Scientist: How does the starting design, a 65-residue minibinder, sit on its target, a bacterial methylated-DNA--protein-cysteine methyltransferase?

The target is: MAAIRTEPPTHRLLAYACAQLEDYFAGRRQHFDLPLDLSRGTPFQQQVWTALLHIGWGETTRYGELAQQLGRPQASRAVGMAVGRNPLSIIVPCHRVLGAQGSLTGYAGGLDRKQDLLQREGVL

The starting binder is: MDEELLELALKKLKENGVDEKQIRLVKNLLEKGGINDKKMLKDIIRIFIILYKYVKKLEEEEEKQ

A model of the two together, with the target as the first chain:
């Protein structure tokens, strides 16, 4: 079910989220279909987090490439800071952004979690 | 699963206003998913707090109409 600006009942939304996360951790789901509230971020943060949503399961990008995609090729550090402020880990896939030469550095949630998620997604 | 770790995680949901019915759904996810890593549990709890607050915001907006 696509998450459009419809307003499902509270119980249904949280049940959807539980089911989708369960399926993700079981390897049965690659993409989340949940309504996301990213409005607490600055406009730049929201732009970065929205771009993260386009990085597919099993894919990665680098901070510099993401900055370039956003039209700010000299802003990799600022992009990295925004990525680290992601309010919805796992669902908004900040773990799919790698450092220079594919390094795992720069993940605010810790390298163990980033490695685990990437292993589940077949990247590592 | 470490039962103390699970209890602490679920208590965090209660402290943020998540009702018992929804806490039970999250508990089932955590138990069935075999999620034992403390940092991963924190991520999941944060996700649910954020989603719960968003849904409550949407429900409040409907009630104003």
């Amino acid at each position: 079910m696509a998450a459009i600006r419809t307003e499902p009942p509270t119980h249904r939304l949280l049940a959807y989220a539980c089911a989708q996360l369960e399926d993700y951790f079981a390897g049965r789901r690659q993409h989340f279909d949940l309504p996301l509230d990213l409005s607490r971020g600055t406009p730049f943060q929201q732009q970065v987090w929205t771009a993260l949503l386009h990085i597919g399961w099993g894919e990665t990008t680098r901070y510099g490439e993401l900055a370039q995609q956003l039209g700010r090729p000299q802003a990799s550090r600022a992009v990295g800071m925004a990525v680290g402020r992601n309010p919805l880990s796992i669902i908004v896939p900040c773990h799919r952004v790698l450092g220079a030469q594919g390094s795992l550095t720069g993940y605010a949630g810790g390298l163990d979690r980033k490695q685990d998620l990437l292993q589940r997604e077949g990247v590592l | 699963m470490d039962e103390e770790l699970l209890e602490l995680a679920l208590k965090k949901l209660k402290e943020n206003g998540v009702d018992e019915k929804q806490i039970r759904l999250v508990k089932n996810l955590l138990e069935k998913g075999g999620i034992n890593d403390k940092k991963m549990l924190k991520d999941i709890i944060r996700i649910f707090i954020i989603l719960y607050k968003y849904v409550k915001k949407l429900e409040e907006e409907e009630e104003k109409q």

Colleague: Every structure and outcome here is computed, and none is measured. The binder's second and third helices lie against the target. Its Leu29 and Phe48 meet the target helix carrying Cys18 and Leu21, its Ile47 rests on the loop around Leu88, and its Asp43 forms a salt bridge with Arg113.

Scientist: Is predicted binding impaired by p.Met40Arg/p.Arg46Tyr? In the binder's third helix, Met40 touches target Phe25 and Leu117, and Arg46 touches Pro87.

Colleague: Yes, it is predicted to be severely impaired, with no reliable placement of the binder. Putting a charge among hydrophobic side chains is a plausible cause, though either mutation could be responsible.

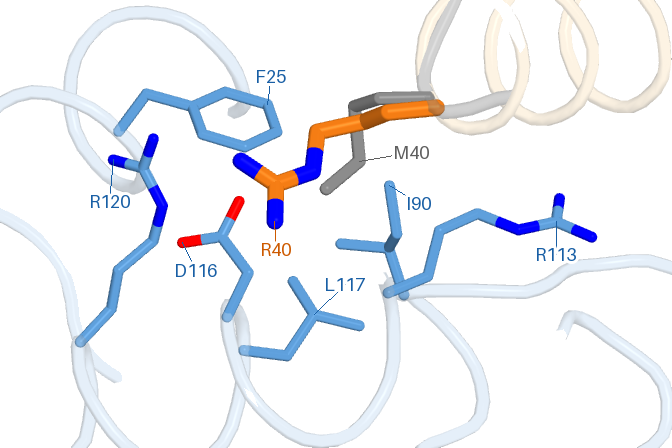
The p.Met40Arg mutation is overlaid on the earlier pose near target Phe25 and Leu117, with the old side chain gray, the new one orange and target residues blue. These views use one predicted model apiece and draw its polar contacts as dashes; only those that persist from model to model count as bonds in the text.

Scientist: Does p.Leu29Asp strengthen predicted binding? This second-helix leucine lies against target Cys18, Leu21 and Glu22.

Colleague: No, predicted binding gets far weaker, and no convincing complex emerges. Aspartate probably gives up hydrophobic packing while bringing a negative charge near Glu22.

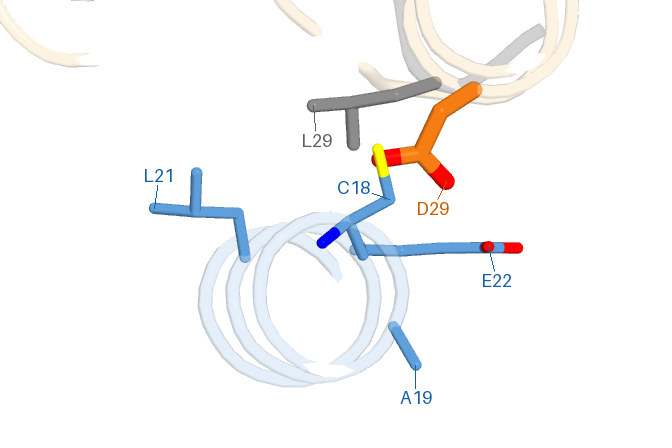
The p.Leu29Asp mutation is overlaid on the earlier pose beside target Cys18, Leu21 and Glu22.

Scientist: I wonder how p.Lys32Thr affects recognition of the target. Binder Lys32, in the second helix, only grazes target Glu22.

Colleague: Predicted recognition looks essentially the same. Threonine hydrogen-bonds to Glu22, but contacts with target His11 and Ile91 are lost elsewhere, perhaps cancelling the gain. The mutation is not kept.

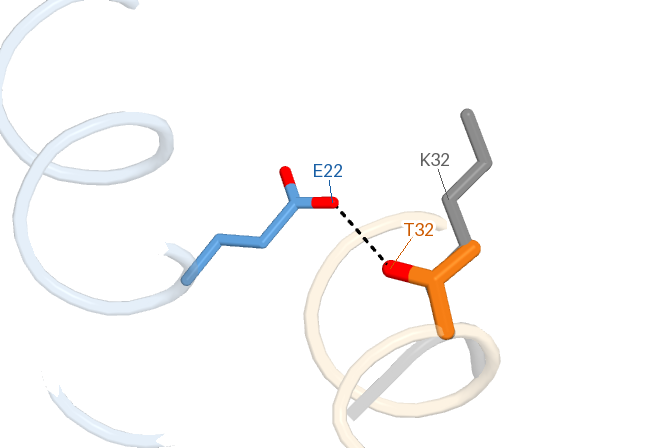
The p.Lys32Thr mutation is shown beside target Glu22.

Scientist: Would you expect p.Tyr54Leu to destabilise the complex? This third-helix tyrosine rests on target loop residues Pro35 and Asp37.

Colleague: No, predicted stability stays about the same. Leucine reaches both residues, suggesting that the aromatic ring is dispensable. The starting sequence remains the best design so far.

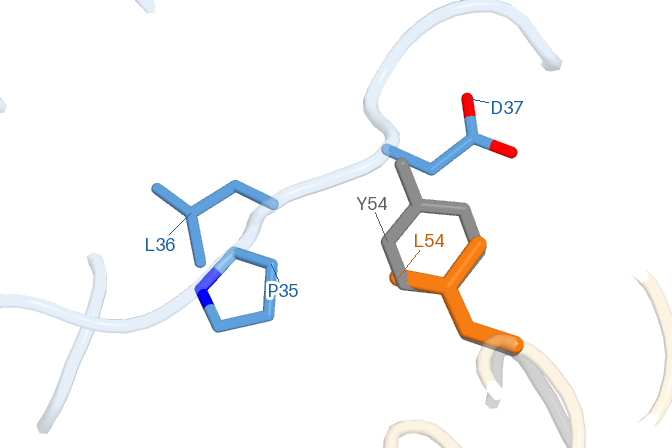
The p.Tyr54Leu mutation appears with target Pro35, Leu36 and Asp37.

Scientist: Is modelled binding impaired by p.Ile35Gln/p.Ile44Gln? Binder Ile35, in a loop, and Ile44, in the third helix, both contact target Phe25.

Colleague: Yes, it is heavily impaired in the prediction, which finds no dependable pose. Polar amides probably cover that aromatic ring poorly, although the two effects cannot be separated.

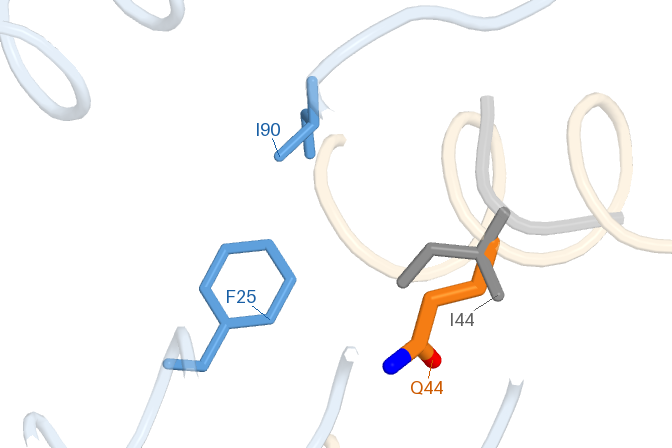
The p.Ile44Gln mutation is drawn with target Phe25 and Ile90.

Scientist: Does p.Leu25Met/p.Leu29Met strengthen predicted binding? In the binder's second helix, Leu25 touches target Ala15, while Leu29 touches Cys18, Leu21 and Glu22.

Colleague: Yes, predicted binding strengthens, and this becomes the best design so far. Both methionines keep those partners, and binder Met40 gains contact with target Asp116. Flexible hydrophobic chains may fit this helix more comfortably, but the contacts explain little, and neither mutation can take sole credit.

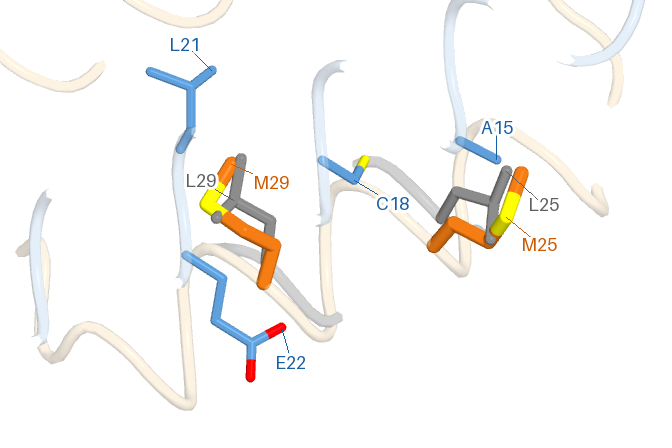
The p.Leu25Met/p.Leu29Met mutations appear with target Ala15, Cys18, Leu21 and Glu22.

Scientist: Could you help me understand how p.Met40Leu/p.Asp43Phe affects recognition? Binder Met40 now touches target Phe25, Ile90, Asp116 and Leu117, while Asp43 touches Ser89 and pairs with Arg113.

Colleague: Predicted recognition suffers greatly, leaving the binder's position uncertain. Phenylalanine cannot form the salt bridge, and branched leucine may fit poorly where methionine lay. Either could contribute.

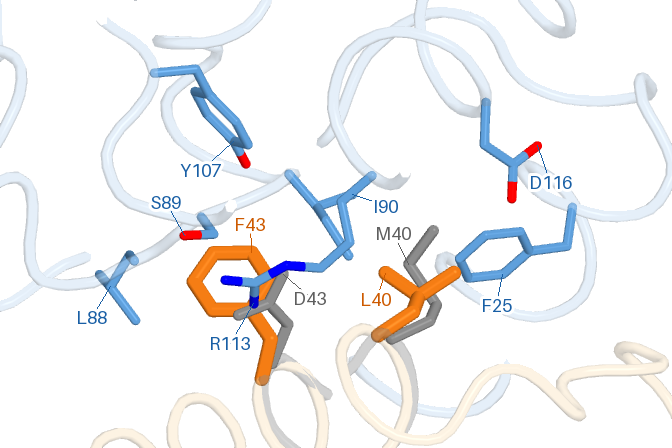
The p.Met40Leu/p.Asp43Phe mutations are overlaid on the earlier pose near target Phe25, Ser89 and Arg113.

Scientist: Would you expect p.Met40Lys/p.Phe48Ile to destabilise the complex? It replaces that same methionine and the third-helix phenylalanine spanning target Leu14, Ala17, Cys18 and Leu21.

Colleague: Yes, the complex is predicted to be greatly destabilised. Lys40 retains Phe25 but sits near the target's positively charged Arg120, while Ile48 reaches only Leu14. Charge repulsion and lost packing are both plausible causes.

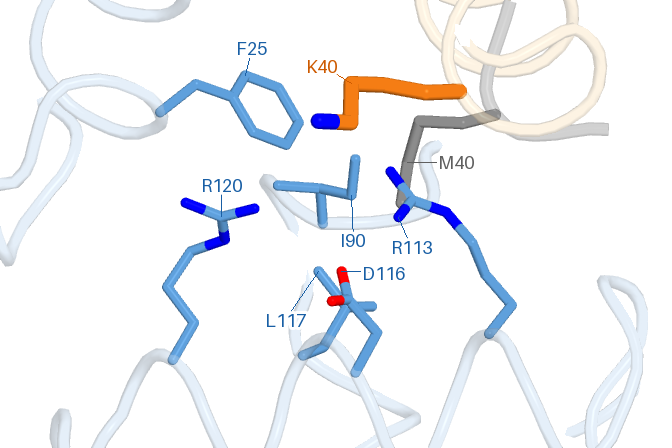
The p.Met40Lys mutation is shown among target Phe25, Leu117 and Arg120.

Scientist: Is predicted binding impaired by p.Ile47Met? This third-helix isoleucine nestles against target Leu88, Ile90 and Ile91.

Colleague: Yes, it is impaired in the model. Methionine keeps Leu88 and Ile91 but trades Ile90 for Leu21. The loop may prefer a compact, branched side chain to a long, flexible one.

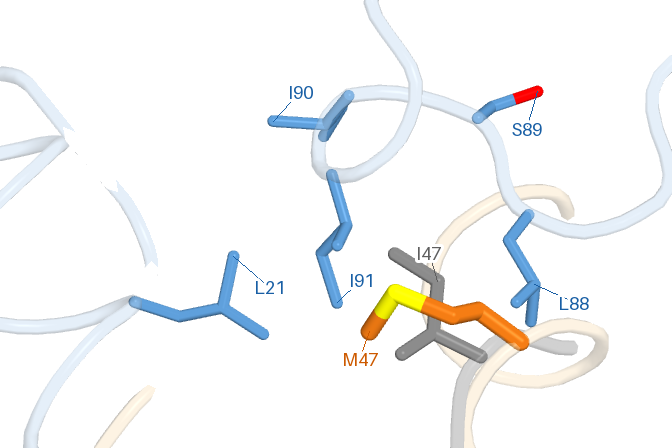
The p.Ile47Met mutation is drawn with target Leu21, Leu88, Ile90 and Ile91.

Scientist: Does p.Val55Gly strengthen modelled binding? The valine, late in the third helix, touches target Thr10 and Leu13.

Colleague: Yes, modelled binding strengthens, so glycine joins the two methionines in the best design so far. It only brushes target Pro9, Thr10 and Leu13, but binder Lys56 now reaches Thr10, and binder Met25 adds Leu14 and Cys18. Glycine usually costs helix stability, yet removing a side chain here may let the surfaces settle closer.

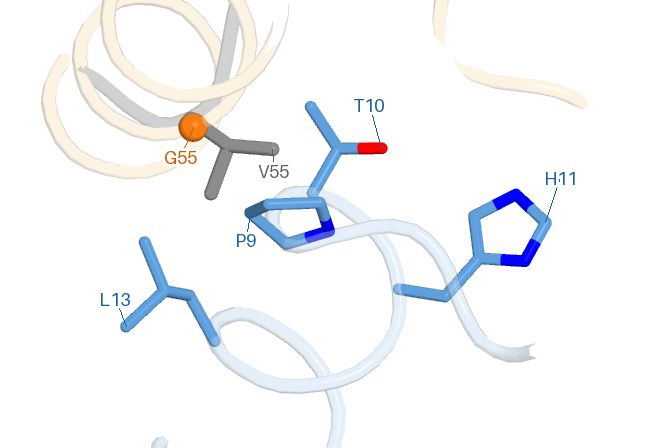
The p.Val55Gly mutation appears beside target Pro9, Thr10 and Leu13.

Scientist: I wonder what p.Val26Leu/p.Lys56Phe does to recognition. Binder Val26, in the second helix, touches target Cys18, and Lys56 has that contact with Thr10.

Colleague: Predicted recognition suffers badly, and no trustworthy arrangement is found. Extra bulk at either position may crowd the target helix.

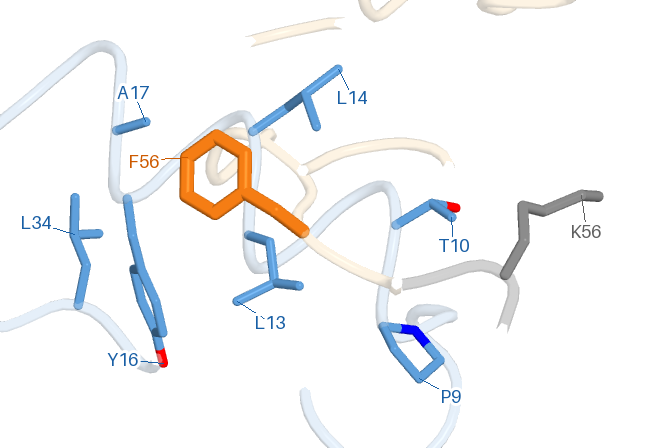
The p.Lys56Phe mutation is overlaid on the earlier pose near target Pro9, Thr10 and Leu13.

Scientist: Would you expect p.Lys21Arg/p.Gly33Ile to destabilise the complex? In the binder's second helix, Lys21 now has no consistent partner, and Gly33 just skims target Phe25 and Arg120.

Colleague: No, the complex is predicted to be stabilised, and both mutations enter the best design so far. Arg21 forms a salt bridge with target Glu7 and leans on His11, while Ile33 covers Glu22 and Phe25. The backbone of binder Gly55 also gains a hydrogen bond to target Thr10. The charge pair, the added packing or both may account for the gain.

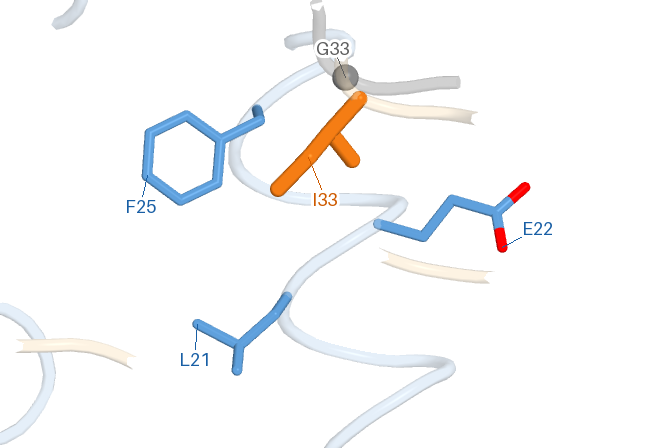
The p.Gly33Ile mutation is shown with target Leu21, Glu22 and Phe25.

Scientist: Is predicted binding impaired by p.Ile47Thr/p.Lys57Arg? In the binder's third helix, Ile47 still contacts target Leu88, Ile90 and Ile91, while Lys57 makes no lasting contact.

Colleague: No, it is predicted to be preserved, though the pair is not kept. Thr47 retains only Leu88. Arg57 forms a salt bridge with target Asp37 but also approaches target Arg40. The mutations could offset each other, or each could matter little.

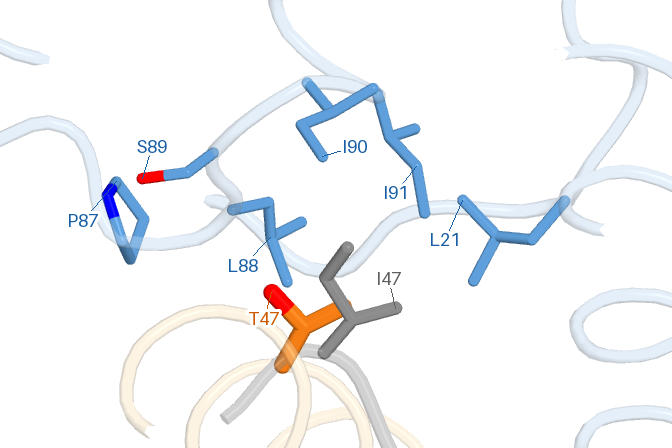
The p.Ile47Thr mutation appears with target Leu88, Ile90 and Ile91.

Scientist: Does p.Phe48Lys/p.Gly55Leu strengthen predicted binding? Binder Phe48 covers target Leu14, Ala17, Cys18 and Leu21, and Gly55 has its backbone bond to Thr10.

Colleague: No, predicted binding gets much weaker, with no well-defined pose. Lysine would put a charge on a hydrophobic patch, and leucine adds bulk where removing it helped. Either might disrupt the fit.

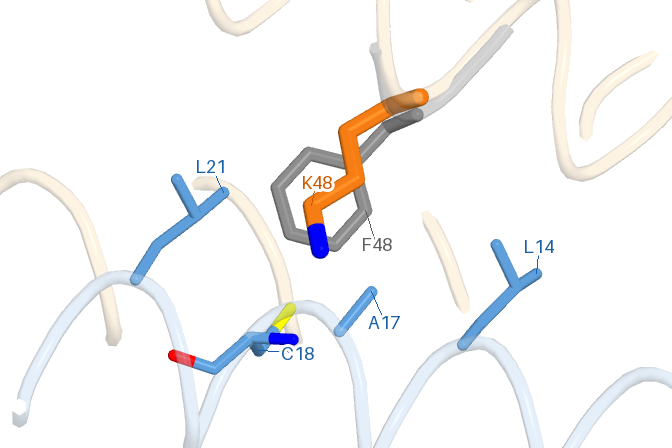
The p.Phe48Lys mutation is drawn with target Leu14, Ala17, Cys18 and Leu21.

Scientist: Can you help me understand how p.Ile47Thr alone affects recognition, given the isoleucine's contacts with target Leu88, Ile90 and Ile91?

Colleague: Predicted recognition looks essentially unchanged, and isoleucine stays. Threonine again touches only Leu88, while contacts shift elsewhere, including a new hydrogen bond from binder Arg46 to the backbone of target Asn86. Threonine branches near the backbone, as isoleucine does and methionine does not, so shape may matter more here than hydrophobic coverage.

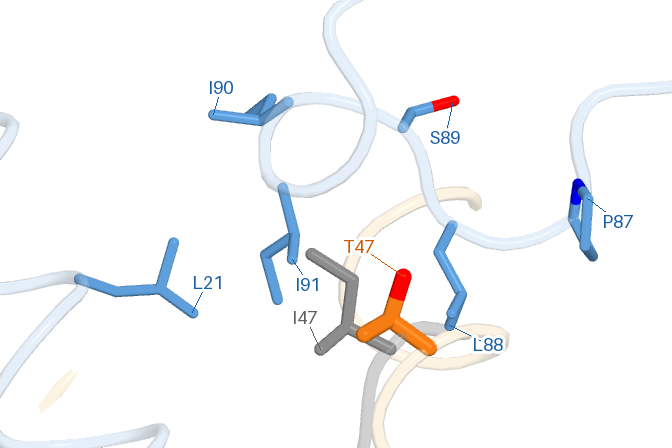
The p.Ile47Thr mutation is shown beside target Leu21 and residues Pro87 to Ile91.

Scientist: Would you expect p.Lys57Arg alone to destabilise the complex? That binder lysine has no regular target partner.

Colleague: No, computed stability stays about the same, and lysine is retained. Arginine again pairs with target Asp37 close to target Arg40, whose like charge may cancel the benefit.

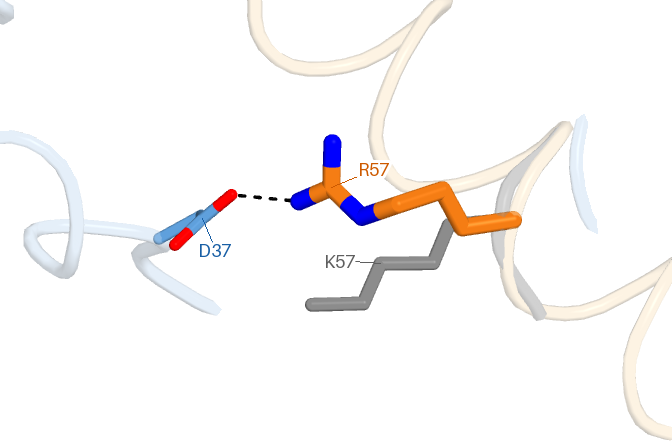
The p.Lys57Arg mutation appears beside target Asp37.

Scientist: Which design is best overall?

Colleague: The one carrying p.Lys21Arg/p.Leu25Met/p.Leu29Met/p.Gly33Ile/p.Val55Gly, which is predicted to bind far better than the start.

Its sequence is: MDEELLELALKKLKENGVDERQIRMVKNMLEKIGINDKKMLKDIIRIFIILYKYGKKLEEEEEKQ

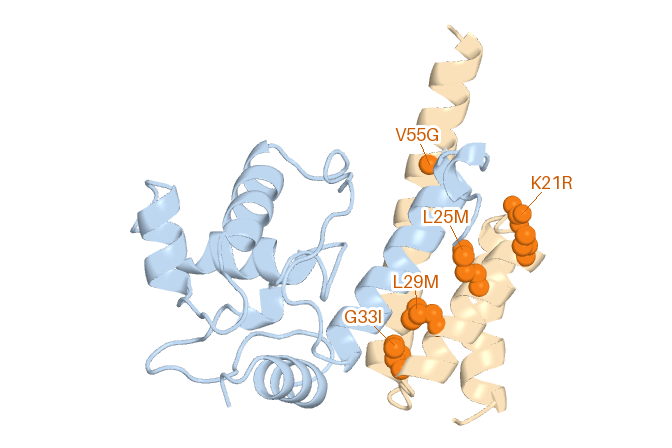
The whole final complex shows the target in pale blue and the binder in pale orange, with side chains that differ from the start as orange spheres.

Scientist: So what does this target want from a binder?

Colleague: The predictions favor hydrophobic cover along the target helix from Leu14 to Phe25. On the binder, that means a broad aromatic ring at 48, methionines at 25 and 29, and isoleucines at 33, 35 and 44. Alongside, they favor methionine at 40, facing target Ile90 and Leu117, and a compact, branched residue at 47, against the Leu88 loop.

Around that core, the favored design pairs binder Asp43 with target Arg113 and binder Arg21 with target Glu7, and has glycine at 55, where the backbone meets target Thr10. Several of these preferences rest on paired mutations, so their individual weights are uncertain.

The predictions argue against charge at binder positions 29, 40 and 48, making both 35 and 44 polar, methionine at 47, and added bulk around 26, 55 and 56. They also suggest that a new hydrogen bond or salt bridge at the rim, as at 32 or 57, need not improve a design by itself.